A nanobody against a nuclear transport factor 2 family protein

The starting design is a nanobody modelled against a nuclear transport factor 2 family protein from Pseudomonadota. Its third binding loop, CDR3, makes most of the contact, with support from CDR1, CDR2 and the framework. All structures and binding outcomes here are computed predictions, and none has been measured.

Target sequence: MSSELPDCVARYFAADDTTDDRDLAACFSDDVRIHDEGGEHHGTAAALAWWHAARRRYDFHAEPREVQQDADRLTVRAQVTGTFPGSPIMLDHVFTLRGGRIAALAIG

Starting nanobody: EVQLVESGGGLVQPGRSLTLSCAASGFTVSTAADGWYRQAPGKQRELVAAIDGDDTKYADSVKGRFTISRDNAKNSIYLQMNSLRPEDTALYYCAALEKSKLRHYWGQGTQVTVSS

In silico complex, binder last:
């Protein structure tokens, strides 16, 4: 299951508050795009800020459960656990991969 | 800035009904996982009801009496509370997970008191 994840995606999911930001940034391409409801976050600095904003205030964990790959697109269905309504919830993490790095991410 | 603002709480007699409202701004309720929690004095906060897409969940103690709903045009979440009991007395909180950002939010709460 988790052994089927590309290294950059596995490292993304394994990252937590103790992870060196440079190690997390290495998961992304330099021009990475994180798409969310409010728009697009572009570049590694923005991706790191987006990642930290999601996790800073809450006891929050995402565990990969199912993986589907179609060319450069990887969909990981992860179980997200936290203090929000209806936890745990299954959310699709849609990655676009390029050169062994995450070029895009959207969650839904 | 994200806000969740609850209203509709108050003092009611057992057996009566109340509707709680939660007005959301700064995110879209229709694409979120939304819910209501409550906390009575000296007790842990507990989930009352949750809605995610067409799926709803309820605490066993409120099934058949409470109904969660959303109004997407008003970006609001509701809790219809029927057949209220003294043990429903609590501070009721609106809460949500904004899925695309993996961020969750809480309101300040509205007091519901059920007593003779």
């Amino acid at each position: 299951m988790s052994s089927e994840l590309p290294d950059c995606v596995a490292r993304y999911f394994a990252a937590d508050d103790t992870t060196d930001d440079r190690d997390l940034a290495a998961c992304f391409s330099d021009d990475v795009r994180i798409h969310d409801e409010g728009g697009e976050h572009h570049g590694t600095a923005a991706a790191l800020a987006w990642w930290h904003a999601a996790r800073r205030r809450y006891d929050f964990h995402a565990e990969p459960r199912e993986v589907q790959q179609d060319a450069d697109r990887l969909t990981v269905r992860a179980q997200v656990t936290g203090t929000f309504p209806g936890s745990p919830i299954m959310l699709d993490h849609v990655f676009t991969l390029r050169g062994g790095r995450i070029a895009a991410l959207a969650i839904g | 800035e994200v806000q969740l603002v609850e209203s509709g709480g108050g003092l009611v007699q057992p057996g009566r009904s109340l509707t709680l409202s939660c007005a959301a701004s700064g995110f879209t309720v229709s694409t979120a996982a939304d819910g209501w929690y409550r906390q009575a004095p000296g007790k842990q906060r507990e989930l009352v009801a949750a809605i995610d897409g067409d799926d709803t969940k309820y605490a066993d103690s409120v099934k058949g009496r409470f109904t969660i709903s959303r109004d997407n045009a008003k970006n609001s979440i509701y809790l219809q509370m029927n057949s209220l009991r003294p043990e429903d007395t609590a501070l009721y909180y609106c809460a949500a997970l904004e899925k695309s950002k993996l961020r969750h939010y809480w309101g300040q709460g509205t007091q519901v008191t059920v007593s003779s």

Residues are numbered sequentially along each chain, without an antibody numbering scheme. The target loop carrying T83, F84 and P85 nestles among nanobody residues Y37, A50, A95, L97, H104 and W106. On a second, acidic target loop, E37 hydrogen-bonds with the nanobody's T28 and T31, while D36 meets its S100 and K101. CDR3 also reaches hydrophobic strand residues and a helix of the target.

Each variant is made from the best design so far, the incumbent. Mutations always refer to the nanobody.

1. Problem: K57 in CDR2 only grazes target G86. What does K57V do? Solution: It is predicted to diminish binding sharply, leaving no reliable pose. So faint a contact does not explain the loss, though valine lacks the reach and the amino group that could let lysine engage the target backbone.

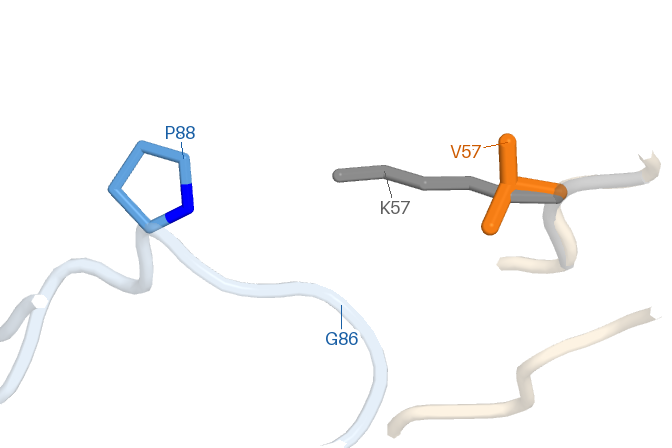
K57V is overlaid on the incumbent's pose, with the old side chain gray, the new one orange, and target G86 and P88 blue. Throughout, dashed lines are the polar contacts of just the one model drawn; the text counts only contacts that most of the models share.

2. Problem: In CDR1, F27 has no consistent target contact and T31 hydrogen-bonds to target E37, while A96 in CDR3 brushes target P85. How does F27K/T31Q/A96M fare? Solution: The combination is expected to hurt badly, and its placement becomes uncertain. Glutamine may be too long to keep threonine's hydrogen bond, but either of the other mutations could disturb the loops.

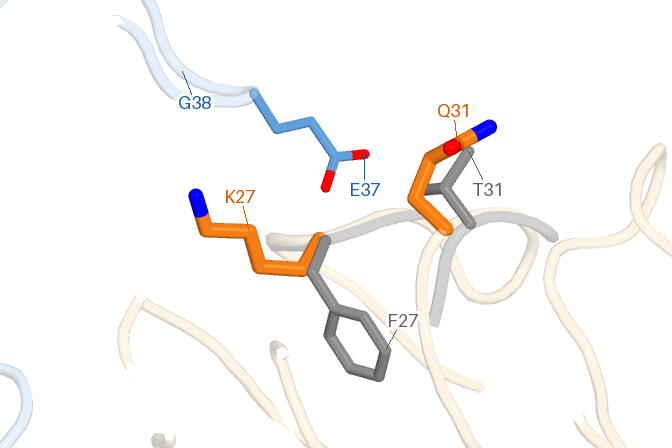
T31Q and F27K are overlaid on the incumbent's pose near target E37 and G38.

3. Problem: In CDR3, E98 sits near the like-charged target E37, S100 hydrogen-bonds to that residue's backbone, and both S100 and K101 touch target D36. What follows from E98L/S100R/K101P? Solution: This variant is predicted to destabilize the complex severely. No dependable pose emerges. Any relief from charge repulsion may be outweighed by arginine's bulk or proline's constraint on the backbone.

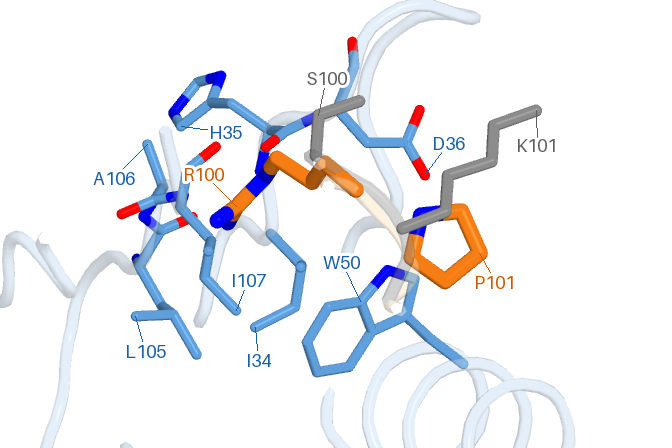
S100R and K101P are superimposed on the incumbent's pose beside target H35, D36, W50 and I107.

4. Problem: S100 and K101 meet the target's acidic loop, and their CDR3 neighbour L102 rests on target F60 and I107. What happens with S100G/K101A/L102H? Solution: Binding is predicted to diminish greatly, with no clear docking arrangement. Polar histidine may suit those oily strand residues poorly, and glycine gives up serine's hydroxyl, but the effects cannot be separated.

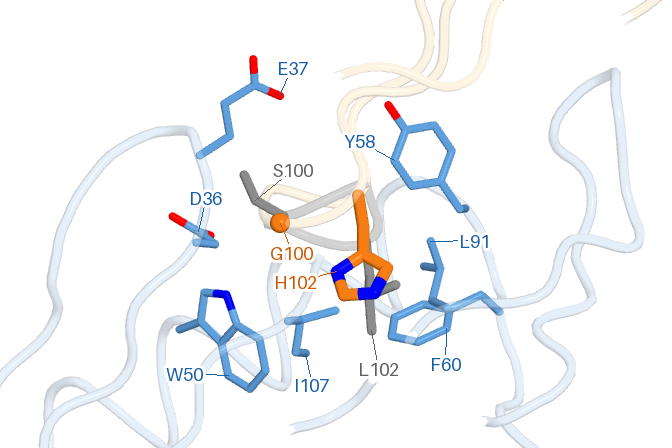
L102H and S100G appear with target D36, E37, F60 and I107.

5. Problem: K101 in CDR3 lies against target D36. What does K101S do alone? Solution: It is predicted to boost binding greatly, and the variant becomes the incumbent. Serine keeps the D36 contact, while nanobody L47 gains contact with target P85 and nanobody L97 with target I89. Lysine beside aspartate looks attractive on paper, but a small polar residue may let the whole interface settle closer.

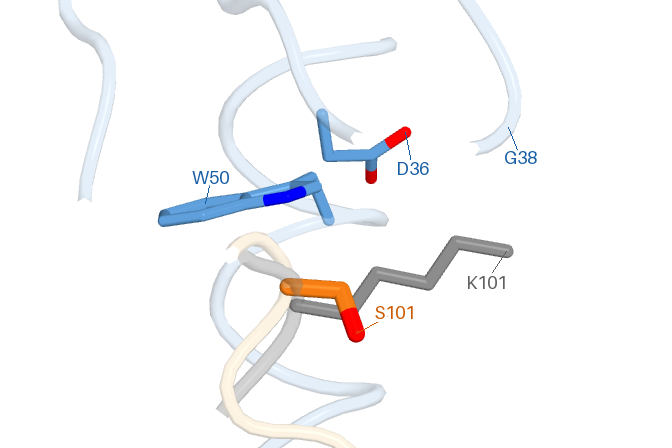
K101S appears with target D36, G38 and W50.

6. Problem: H104, late in CDR3, leans on target F84. How does H104R compare? Solution: The swap is expected to hurt severely, and the nanobody cannot be placed with confidence. A compact ring probably fits against phenylalanine better than a long, charged side chain does.

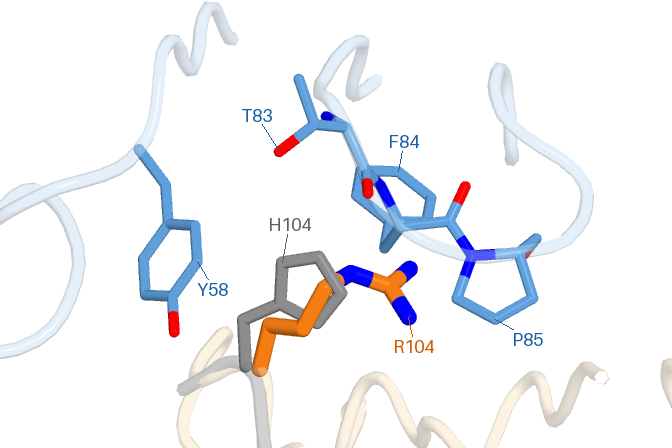
H104R is overlaid on the incumbent's pose among target Y58, T83, F84 and P85.

7. Problem: In CDR3, L97 touches target F84 and I89, E98 lies near target E37, and S100 contacts target D36 and E37. What comes of L97F/E98D/S100G? Solution: Together they are predicted to destabilize the complex greatly, leaving its geometry unresolved. Phenylalanine may overfill leucine's space, while aspartate keeps the negative charge and glycine removes a hydrogen-bonding group.

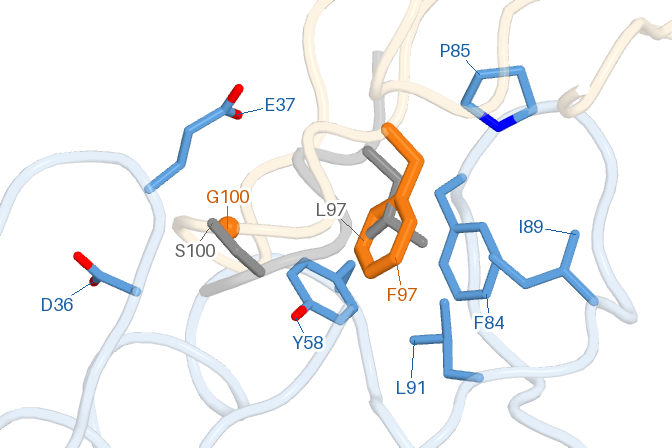
L97F and S100G are shown with target D36, E37, F84 and I89.

8. Problem: G35 in CDR1 skims target P85, while nanobody E98 and S100 face the acidic loop. What is the effect of G35E/E98D/S100G? Solution: Predicted binding diminishes steeply, and no trustworthy pose remains. Glutamate could crowd P85, although the two mutations shared with the previous variant might equally be responsible.

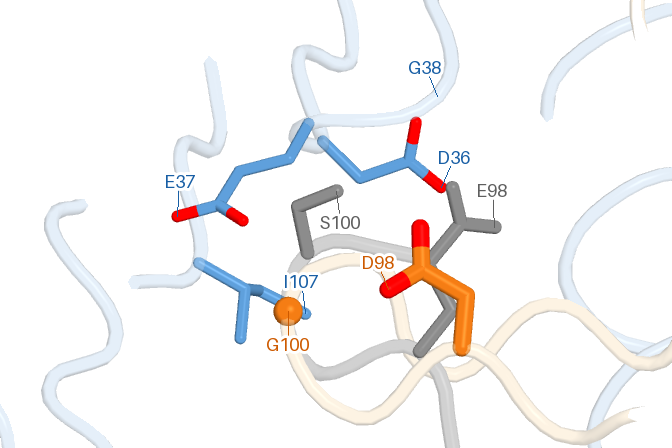
S100G and E98D are shown with target D36, E37, G38 and I107.

9. Problem: The incumbent's S101 touches target D36. What does S101P change? Solution: Proline is predicted to destabilize the complex markedly. There is no reliable pose to inspect, but proline restricts the backbone and lacks both an amide hydrogen and a hydroxyl, any of which could matter beside an acidic loop.

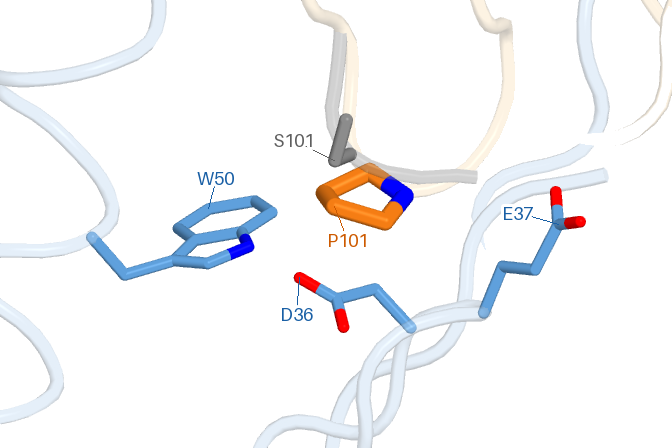
S101P is superimposed on the incumbent's pose near target D36, E37 and W50.

10. Problem: Nanobody G35 makes only glancing contact with target P85. How does G35A fare? Solution: One added methyl group is expected to hurt a great deal, and the docking becomes uncertain. As with glutamate earlier, there may be no room for a side chain, either against P85 or within the nanobody itself.

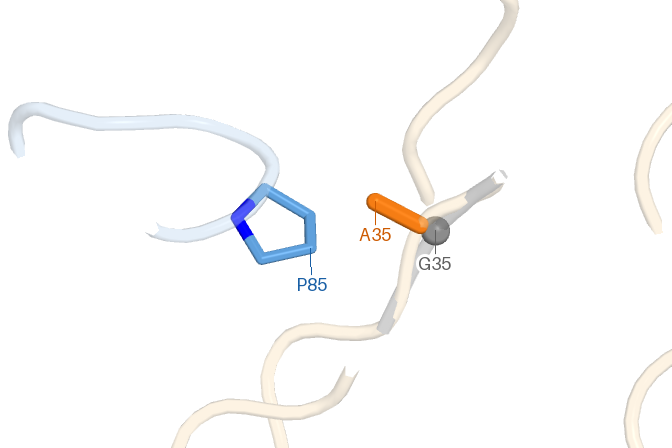
G35A is overlaid on the incumbent's pose beside target P85.

11. Problem: D34 in CDR1 grazes target P85, while in CDR3, K99 touches target L91 and S100 contacts target D36 and E37. What happens with D34V/K99R/S100Y? Solution: The trio is predicted to diminish binding sharply and yields no convincing pose. Two bulkier neighbours in CDR3 may be hard to accommodate, though no single mutation can be blamed.

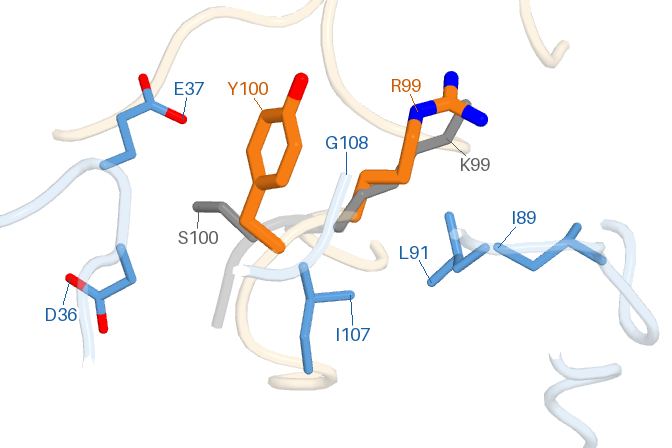
S100Y and K99R are overlaid on the incumbent's pose near target D36, E37, I89 and L91.

12. Problem: R103 in CDR3 rests on A53 in a target helix. What does R103W do? Solution: It is expected to hurt. Tryptophan keeps the A53 contact and adds target R57 and Y58, and the backbone of nanobody H104 gains a hydrogen bond to Y58. These contacts do not explain the decline, a reminder that touching more of the target need not improve a design.

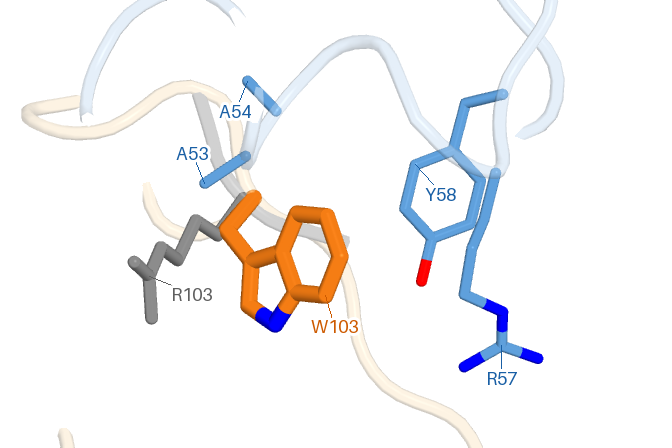
R103W appears with target A53, A54, R57 and Y58.

13. Problem: Nanobody S100 touches target D36 and hydrogen-bonds to the backbone of target E37. How does S100R fare alone? Solution: It is predicted to destabilize the complex greatly. Arginine contacts both acidic residues and forms hydrogen bonds with them, and nanobody S101 gains a backbone bond to E37. However, nanobody T28 loses its bonds to E37, L97 leaves target I89, and E98 now presses against target E37. Bringing two glutamates together may cost more than the new bonds repay.

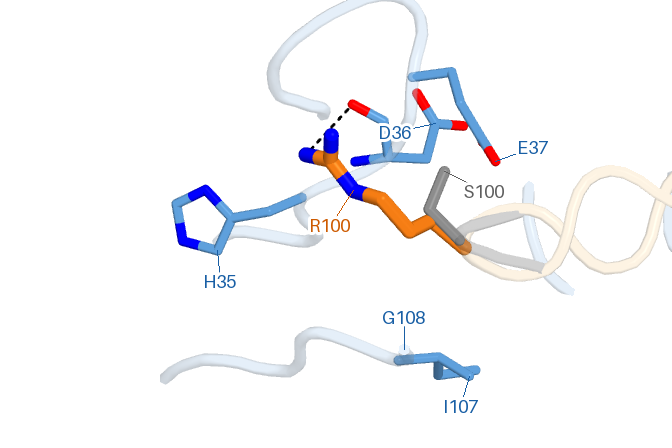
S100R is shown with target H35, D36, E37 and I107.

14. Problem: A96, at the base of CDR3, lightly brushes target P85. What follows from A96Y? Solution: Binding is predicted to diminish severely, with no settled pose. Tyrosine is plausibly too large here, which would also fit the earlier variant containing methionine at this position.

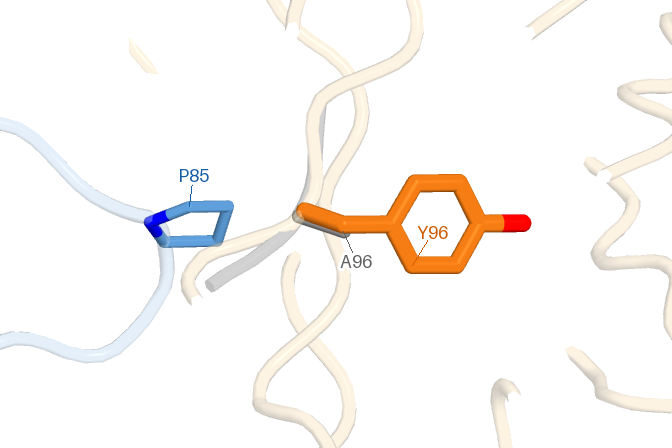
A96Y is superimposed on the incumbent's pose beside target P85.

15. Problem: Nanobody D34 skims target P85, E98 sits near target E37, and S100 contacts target D36 and E37. What comes of D34V/E98L/S100K? Solution: The combination is predicted to stabilize the complex, and all three mutations join K101S in the new incumbent. V34 still only skims P85, L98 lies against E37, and K100 touches both D36 and E37. The backbones of nanobody K99, K100 and S101 hydrogen-bond to E37, and nanobody K57 bonds to the backbone of target P88. In exchange, the nanobody loses T28's bonds to E37 and L47's contact with P85. Removing the negative charge at 98 may let CDR3 close around E37 and accept a positive residue at 100, though the credit belongs to the set.

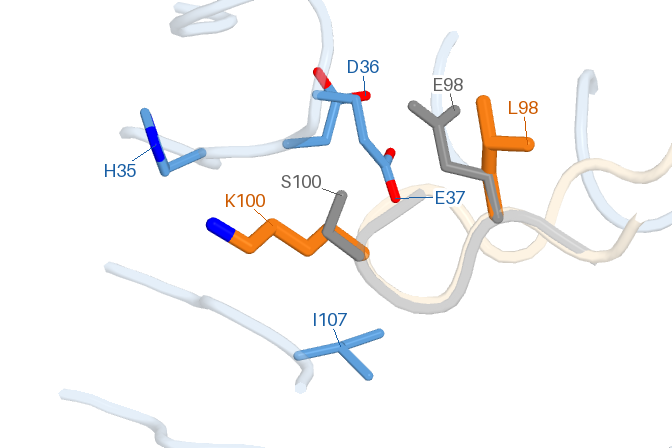
S100K and E98L appear with target H35, D36, E37 and I107.

16. Problem: The incumbent's L98 lies against target E37. What does its isomer do in L98I? Solution: The change is predicted to diminish binding. Isoleucine still touches E37, but nanobody K99 and K100 lose their backbone bonds to it, and K100 no longer rests against it. Branching closer to the backbone may nudge the loop out of alignment.

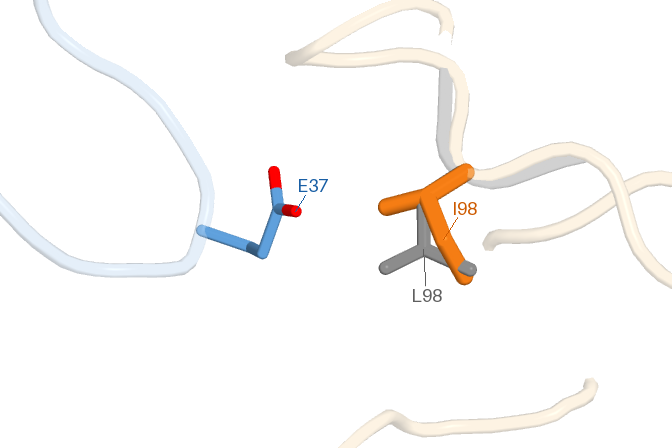
L98I is shown beside target E37.

17. Problem: Nanobody G35 grazes target P85, L97 contacts target F84 and I89, and L102 contacts target F60 and I107. How does G35P/L97Y/L102F compare? Solution: It is expected to hurt badly, and no credible pose results. The aromatic rings may overfill sites that suit leucine, but losing G35 could be enough, given the result with alanine.

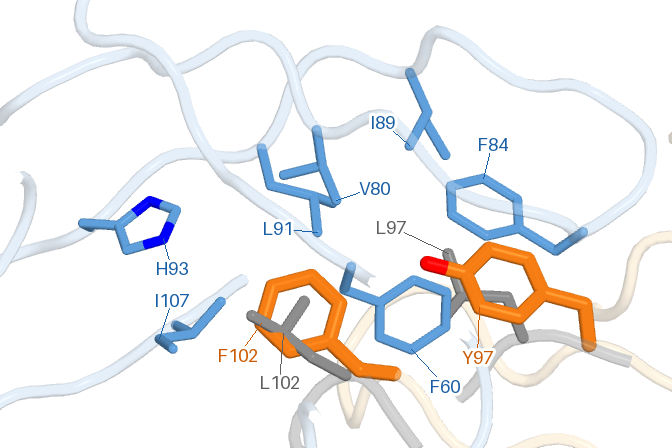
L102F and L97Y appear with target F60, F84, I89 and I107.

The best design overall is variant 15, which carries D34V/E98L/S100K/K101S relative to the start. It is predicted to bind far better than the starting nanobody, and its interface is modelled with confidence.

Final nanobody: EVQLVESGGGLVQPGRSLTLSCAASGFTVSTAAVGWYRQAPGKQRELVAAIDGDDTKYADSVKGRFTISRDNAKNSIYLQMNSLRPEDTALYYCAALLKKSLRHYWGQGTQVTVSS

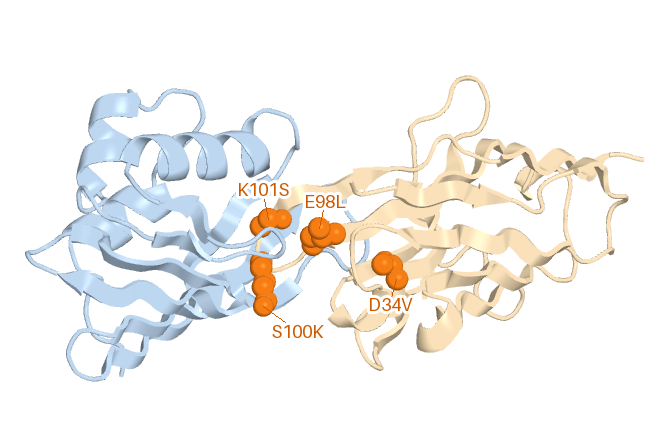
The whole final complex is shown with the target pale blue, the nanobody pale orange, and the side chains of D34V/E98L/S100K/K101S as orange spheres.

What does this target want from a binder? At its acidic D36 and E37 loop, the predictions favor a CDR3 that offers backbone hydrogen bonds from positions 99 to 101. Small, polar serine at 101 has the clearest support. Leucine at 98 and lysine at 100 are favored as a set with valine at 34, and leucine is preferred to isoleucine at 98.

On the target's hydrophobic surface, the predictions favor keeping nanobody L97 against F84 and I89, L102 against F60 and I107, and the H104 ring against Y58 and F84. Nanobody Y37, A50, A95 and W106 cradle the target loop from T83 to P85, though they were never varied. Lysine is favored at nanobody position 57, where it reaches the backbone of target G86 and P88.

The predictions argue against replacing the nanobody's G35, adding bulk at 96, or placing proline at 101, tryptophan at 103 or arginine at 104. They also disfavor arginine at 100 in both settings tried. Rings at 97 and 102 and glycine at 100 look unpromising too, although that evidence comes only from combined mutations.